# Designing a nanobody against a Pseudomonas DUF4398 protein

The target is a DUF4398 domain-containing protein from Pseudomonas, possibly just one domain of it.

Target sequence: MNIQRITSRARFSVGTLVIAAALSACAGAPIPDQQVSLSKDVVNRAVSAEAPQYAPLEMQAAQDKMFLIERALGEKNYPQARLLAEQIEVDANLAERKARTLK

The site is largely helical and mixes nonpolar side chains with polar and charged ones. The binder is a 120-residue nanobody, numbered sequentially along its chain rather than by an antibody scheme.

Starting binder: EVQLVESGGGLVQPGGSLRLSCTTSTSLSNVLYVGWYRQAPGKQRELVASILKNGRTNYADSMKGRFTISRDNARNTVFLEMNNLTTEDTAVYYCNAWVRLRSGLILDYWGQGTQVTVSS

Backbone model:
Amino acid sequence: MNIQRITSRARFSVGTLVIAAALSACAGAPIPDQQVSLSKDVVNRAVSAEAPQYAPLEMQAAQDKMFLIERALGEKNYPQARLLAEQIEVDANLAERKARTLK
Amino acid sequence: EVQLVESGGGLVQPGGSLRLSCTTSTSLSNVLYVGWYRQAPGKQRELVASILKNGRTNYADSMKGRFTISRDNARNTVFLEMNNLTTEDTAVYYCNAWVRLRSGLILDYWGQGTQVTVSS
Repeated sequence: MNIQRITSRARFSVGTLVIAAALSACAGAPIPDQQVSLSKDVVNRAVSAEAPQYAPLEMQAAQDKMFLIERALGEKNYPQARLLAEQIEVDANLAERKARTLK
Repeated sequence: EVQLVESGGGLVQPGGSLRLSCTTSTSLSNVLYVGWYRQAPGKQRELVASILKNGRTNYADSMKGRFTISRDNARNTVFLEMNNLTTEDTAVYYCNAWVRLRSGLILDYWGQGTQVTVSS
């Protein structure tokens, strides 16, 4: 009578942990729509401030990441797309500030 | 994919004029910025002139008064009118355009370049 109870607890516990870990990994990252939209707005602002002329290195860095963001979204790699969007915001905000200062 | 086609280069005598064209495969309403750049042999690429979607222009100091950049939205073309040319203006001229795509991404594109040669 005691063997079945011990066996059921061990197997149930192991199976539950494996299933829970797998489900947690699958449910991890939302689509980063807001960050991606903001990154596009920041790049647009930088271009409108003539940053391609005054901050070409920062604009190139932002553009390289905009190309990579398209790939990351297509691969459904949403953590990477979010990271790229945040990095674009840094590059494009710097580019805009440099362009406004150097005019 | 957006394509840029430069035209209007060639051989011209000192004091002459040329009009370069950069025609885009997309409506200019999607083109936020166009810059004309040039590169002479052994030199770094340099900005000549730029124009924003709203028509605001900027010129490199050495080009002021000789060059004019303009947009023609009906023809999807940005022009560079170059006057009073000297041998120092001999270079390959490239257009660069920053374009908003349908996805909302903003990418830049380059033409293949057009040769301008100023020689007697």

Initially, the binder's CDR1 loop meets target V47 and P52, CDR2 lies along S48 to Y54, and CDR3 reaches residues from K40 to E70. Every structure and binding verdict here is computed, not measured. All mutations are in the binder, each step made on the best design so far and compared with it.

## Step 1: L52F/R100M

Does L52F/R100M hurt binding?

Prediction: Yes, badly. Binder L52 rests against target S48 and E50, while R100 hydrogen-bonds to target N44. Phenylalanine adds bulk and methionine cannot make that bond, but the variant has no reliable placement, and neither mutation can be singled out.

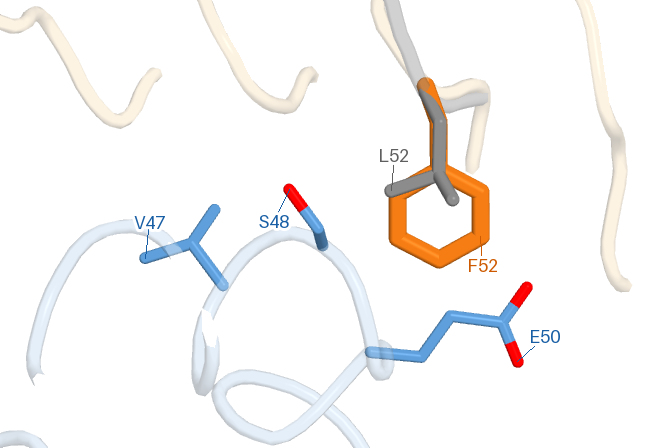
L52F overlaid on the earlier pose near target V47, S48 and E50, with the old side chain gray, the new orange and the target blue. Only one of the repeated predictions is pictured each time, with dashes for its possible hydrogen bonds; the discussion ignores those that don't recur across predictions.

## Step 2: D108Y

If D108Y were made, would binding suffer?

Prediction: Yes, severely. In CDR3, D108 hydrogen-bonds to target Q63 through both backbone and side chain. With tyrosine the model finds no convincing complex, perhaps because the ring is too large.

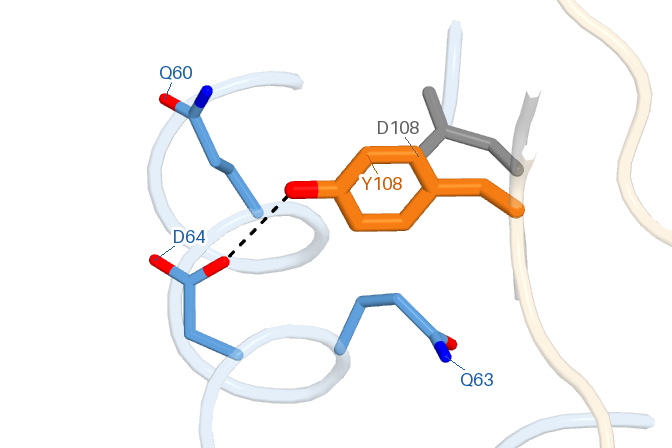
D108Y beside target Q60, Q63 and D64.

## Step 3: Y33G/S50R/N58T

What verdict would you give Y33G/S50R/N58T?

Prediction: Strongly unfavourable. Binder Y33 covers target V47 and P52, while S50 and N58 hydrogen-bond to target Q53 and Y54. Removing the ring and altering both polar partners leaves the docking uncertain, with no single culprit identifiable.

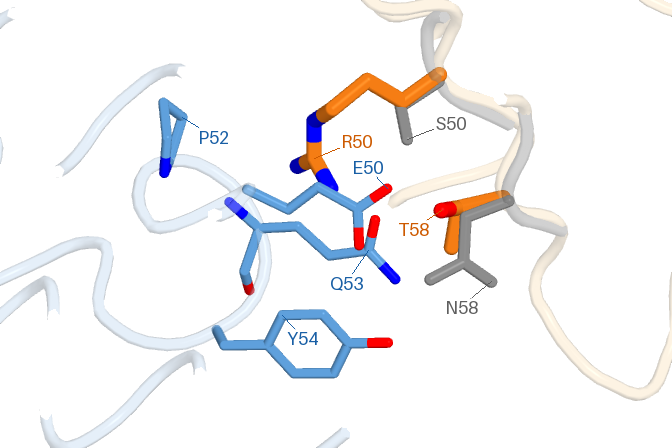
N58T and S50R overlaid on the earlier pose near target E50, P52, Q53 and Y54.

## Step 4: S50E/G104F/D108L

Does S50E/G104F/D108L improve recognition of the target?

Prediction: No, recognition worsens sharply. The mutations replace side chains bonded to target Q53 and Q63, and put a ring where glycine grazes target K40. No dependable pose emerges to separate their effects.

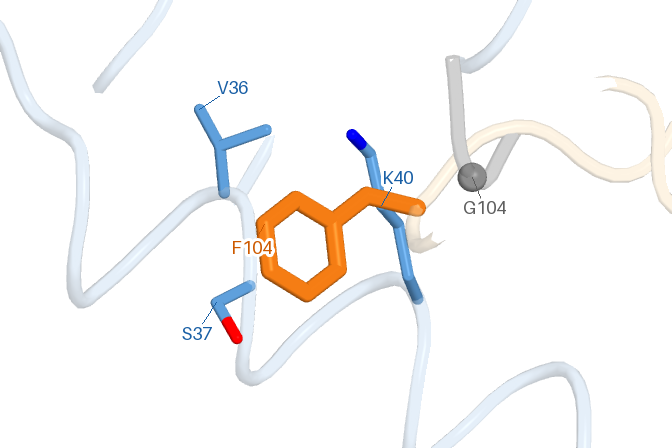
G104F overlaid on the earlier pose near target V36, S37 and K40.

## Step 5: Y33A

Does Y33A hurt binding?

Prediction: Yes, greatly. This mutation alone leaves the complex poorly defined. Alanine's methyl group probably cannot replace the ring covering nonpolar target V47 and P52.

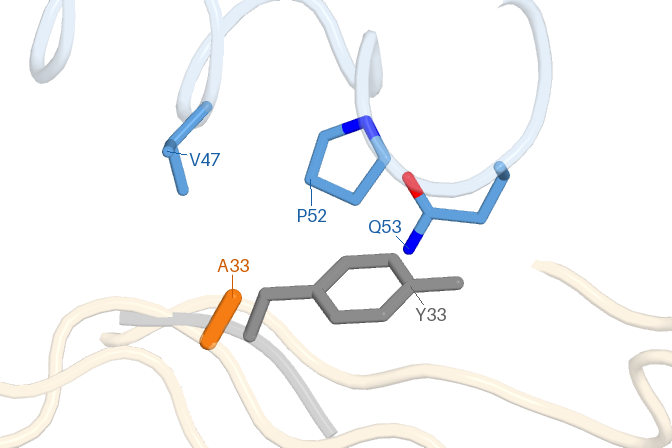
Y33A beside target V47, P52 and Q53.

## Step 6: R56K/L105F

If R56K/L105F were made, would binding suffer?

Prediction: No, it would improve substantially. Binder R56 sits near target K103, a like charge, whereas lysine forms a salt bridge with target E50. At binder 105, leucine touches target M66 and E70; phenylalanine also reaches V36, K40 and I69. Charge pairing and broader nonpolar burial may both contribute, and both mutations are carried forward.

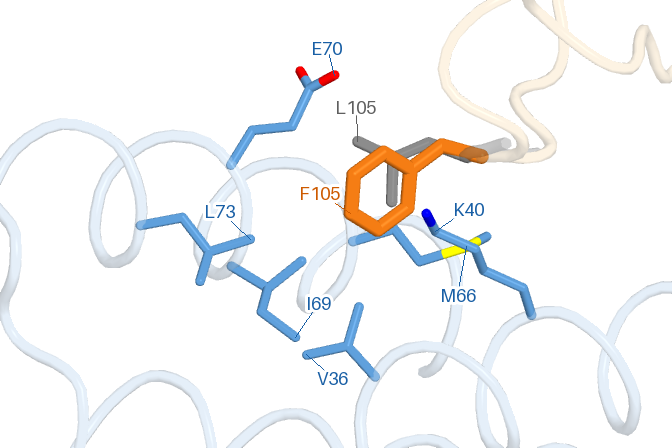
L105F among target V36, K40, M66, I69, E70 and L73.

## Step 7: L107G

What verdict would you give L107G?

Prediction: Unfavourable; binding goes down. Binder L107 now lies against target M66 and F67, while glycine only brushes Q63. The neighbouring D108 also loses its hydrogen bond to target Q63. Either loss could explain the decline.

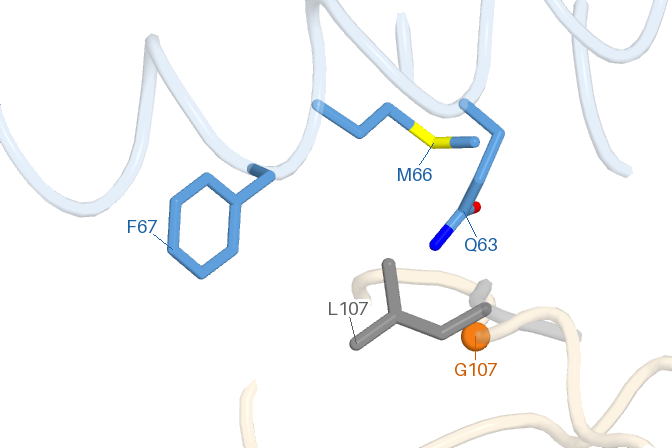
L107G beside target Q63, M66 and F67.

## Step 8: I106T/L107G/D108N

Does I106T/L107G/D108N improve recognition?

Prediction: Yes, recognition improves. Binder I106 touches target V43 and N44, but threonine keeps only V43. G107 again gives up target M66 and F67, and N108 leans on target Q63 where aspartate hydrogen-bonded. Binder K56 also loses packing against target E50, and R100 its bond to target N44.

These contacts do not explain the gain. Since L107G alone scores as a loss, its companions presumably compensate or change its effect. All three are kept.

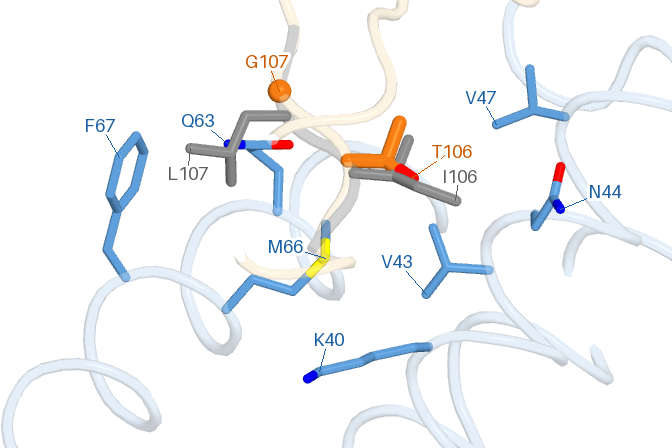
I106T and L107G near target V43, N44, Q63, M66 and F67.

## Step 9: Y33T/L52G/K56I

Does Y33T/L52G/K56I hurt binding?

Prediction: Yes, considerably. Binder T33 trades contact with target P52 for a hydrogen bond to Q53, which binder S50 now also presses against. However, G52 lets go of target S48 and E50, and I56 cannot keep the E50 salt bridge. Together the losses seem to outweigh the gains.

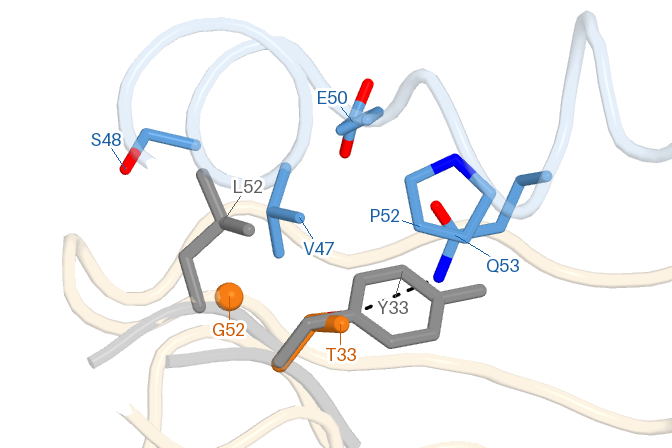
Y33T and L52G near target V47, S48, E50, P52 and Q53.

## Step 10: N58I

If N58I were made, would binding suffer?

Prediction: Yes, it would. Binder N58 hydrogen-bonds to target Y54, whereas isoleucine simply lies against E50 and Q53. A hydrocarbon side chain probably suits these polar neighbours poorly.

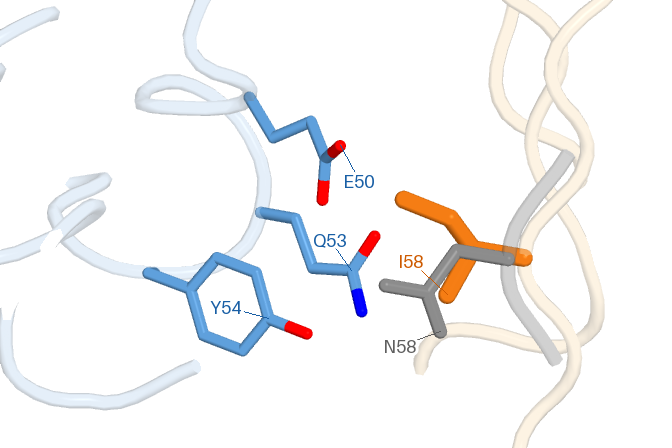
N58I beside target E50, Q53 and Y54.

## Step 11: N58S

What verdict would you give N58S?

Prediction: Favourable; binding goes up. Serine exchanges the bond to target Y54 for one to E50, and binder Y33 gains a hydrogen bond to target Q53. A small polar group appears to fit better here, and S58 is carried forward.

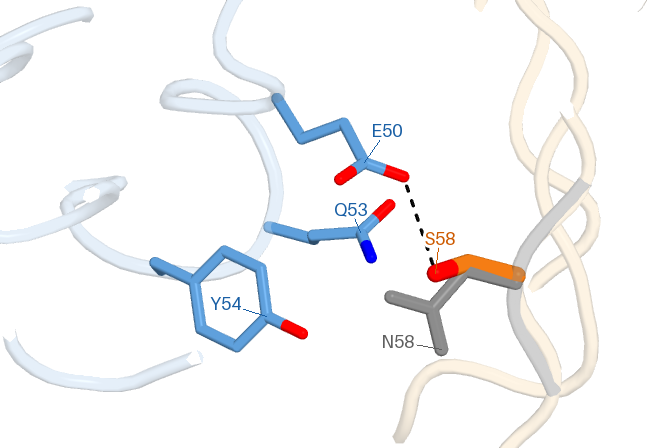
N58S beside target E50, Q53 and Y54.

## Step 12: L52M

Does L52M improve recognition?

Prediction: No, recognition worsens. Methionine touches target S48 and E50 just as leucine does, but binder Y33 loses its contacts with target V47 and Q53, hydrogen bond included. Leucine's compact, branched shape may help seat that ring.

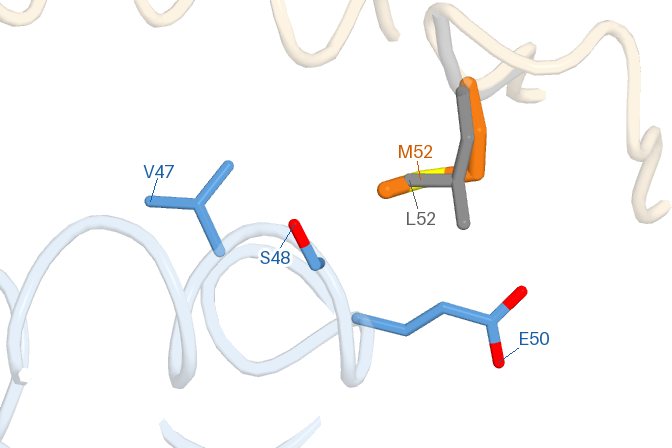
L52M beside target V47, S48 and E50.

## Step 13: T106S/G107S/N108T

Does T106S/G107S/N108T hurt binding?

Prediction: Yes, heavily. Locally, little looks amiss: S106 keeps the hydrogen bond T106 now makes to target N44, S107 adds one to target Q63, and T108 retains asparagine's Q63 contacts. Yet binder Y33 parts from target Q53, and W98 from target Q63. The altered loop may shift these aromatic anchors.

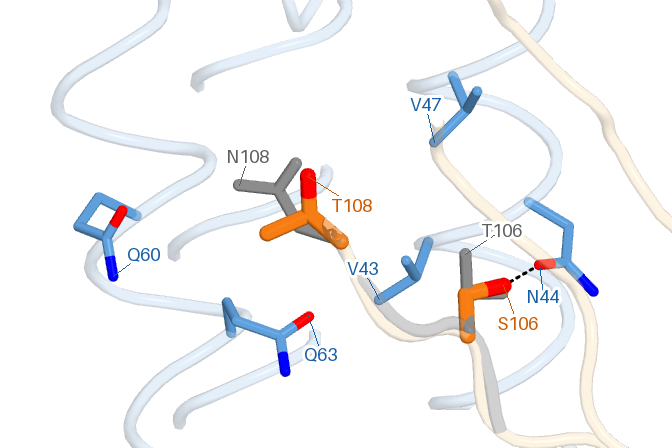
T106S and N108T near target V43, N44, Q60 and Q63.

## Step 14: L52R/G104D

If L52R/G104D were made, would binding suffer?

Prediction: Yes, drastically. Arginine replaces the leucine beside target E50, and aspartate the glycine near target K40. Both look like opportunities for charge pairing, yet the binder finds no credible position. Poor fit at either site could be responsible.

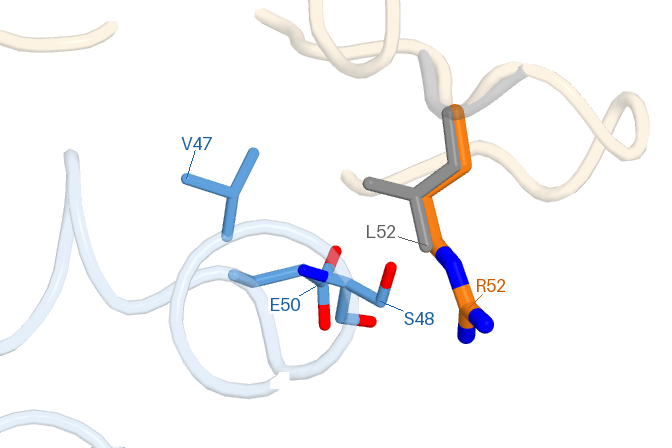
L52R overlaid on the earlier pose near target V47, S48 and E50.

## Step 15: S58K

What verdict would you give S58K?

Prediction: Very unfavourable. Lysine touches target E50 but loses serine's hydrogen bond and forms no salt bridge. Binder Y33 loses target V47 and its bond to Q53, while binder L52 leaves target S48. The long side chain probably crowds this patch.

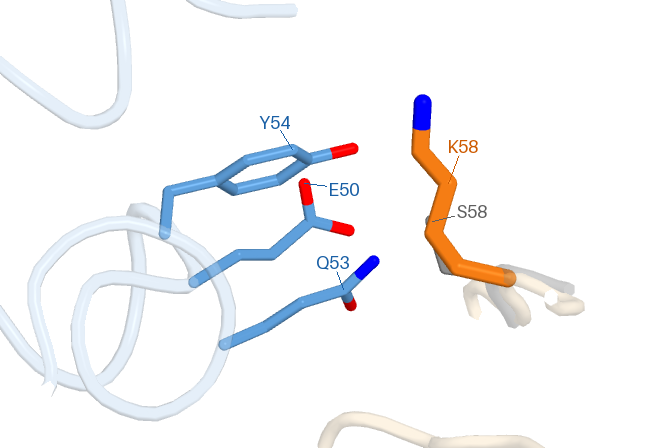
S58K beside target E50, Q53 and Y54.

## Step 16: L52Y

Does L52Y improve recognition?

Prediction: No, it becomes much worse. Tyrosine keeps target E50 but loses S48. Binder K56 gains packing on target E50 and S58 a bond to target Q53, but binder L32 leaves target N44, and Y33 loses target V47 and its Q53 bond. As with methionine, replacing leucine seems to unsettle CDR1.

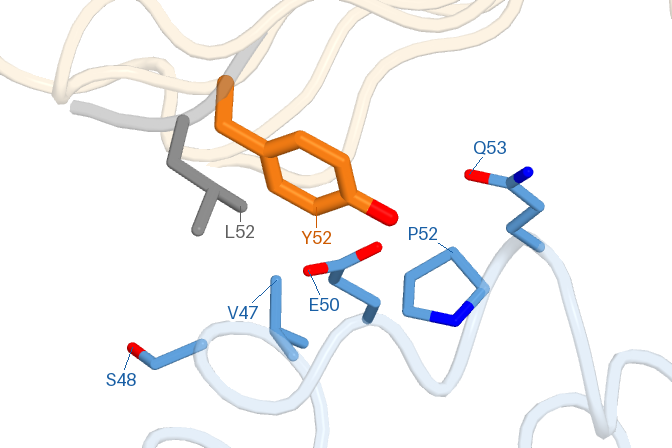
L52Y near target V47, S48, E50, P52 and Q53.

## Step 17: W98V/G104E

Does W98V/G104E hurt binding?

Prediction: Yes, severely. Binder W98 spans target V47, P52, M59 and Q63, a surface valine is unlikely to cover, and no trustworthy complex results. Glutamate replaces the glycine near target K40 at the same time, so tryptophan's role is not isolated.

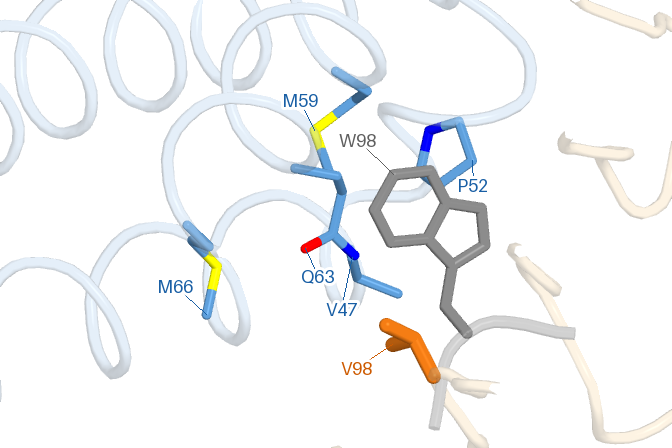
W98V near target V47, P52, M59, Q63 and M66.

## The resulting design

The best design overall comes from step 11 and carries R56K/N58S/L105F/I106T/L107G/D108N. It is predicted to bind far better than the starting nanobody, with a confidently modelled interface.

Final binder: EVQLVESGGGLVQPGGSLRLSCTTSTSLSNVLYVGWYRQAPGKQRELVASILKNGKTSYADSMKGRFTISRDNARNTVFLEMNNLTTEDTAVYYCNAWVRLRSGFTGNYWGQGTQVTVSS

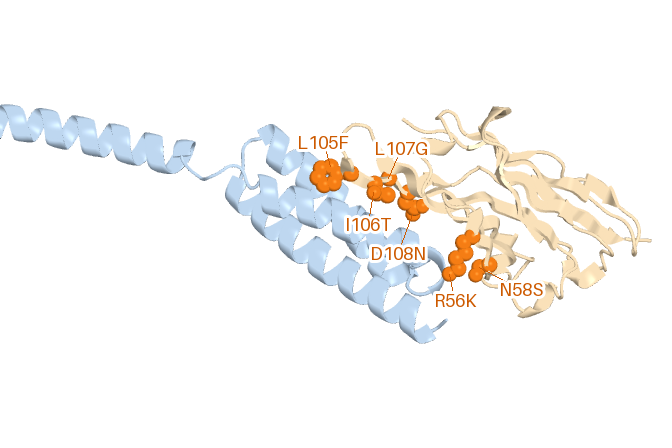
The final complex, with the target pale blue, the binder pale orange and side chains that differ from the start as orange spheres.

## What this target wants

The predictions favour aromatic cover for the target's nonpolar surfaces: binder Y33 and W98 over target V47 and P52, and F105 against target V36, M66 and I69. Of these, only position 33 is tested alone.

Along the polar edge, they favour a compact leucine at binder 52, K56 paired with target E50, and small hydrogen-bonding serines at 50 and 58, facing target Q53 and E50. In CDR3, T106, G107 and N108 are favoured as a set, with the threonine bonded to target N44 and the asparagine's backbone to target Q63.

They argue against shrinking binder Y33, replacing L52, putting a hydrophobic or long side chain at 58, or placing tyrosine at 108. Keeping G104 is prudent, although its replacements only appear alongside other mutations. A new hydrogen bond or a nearby opposite charge is not enough by itself: in these models, the rest of the interface must stay seated too.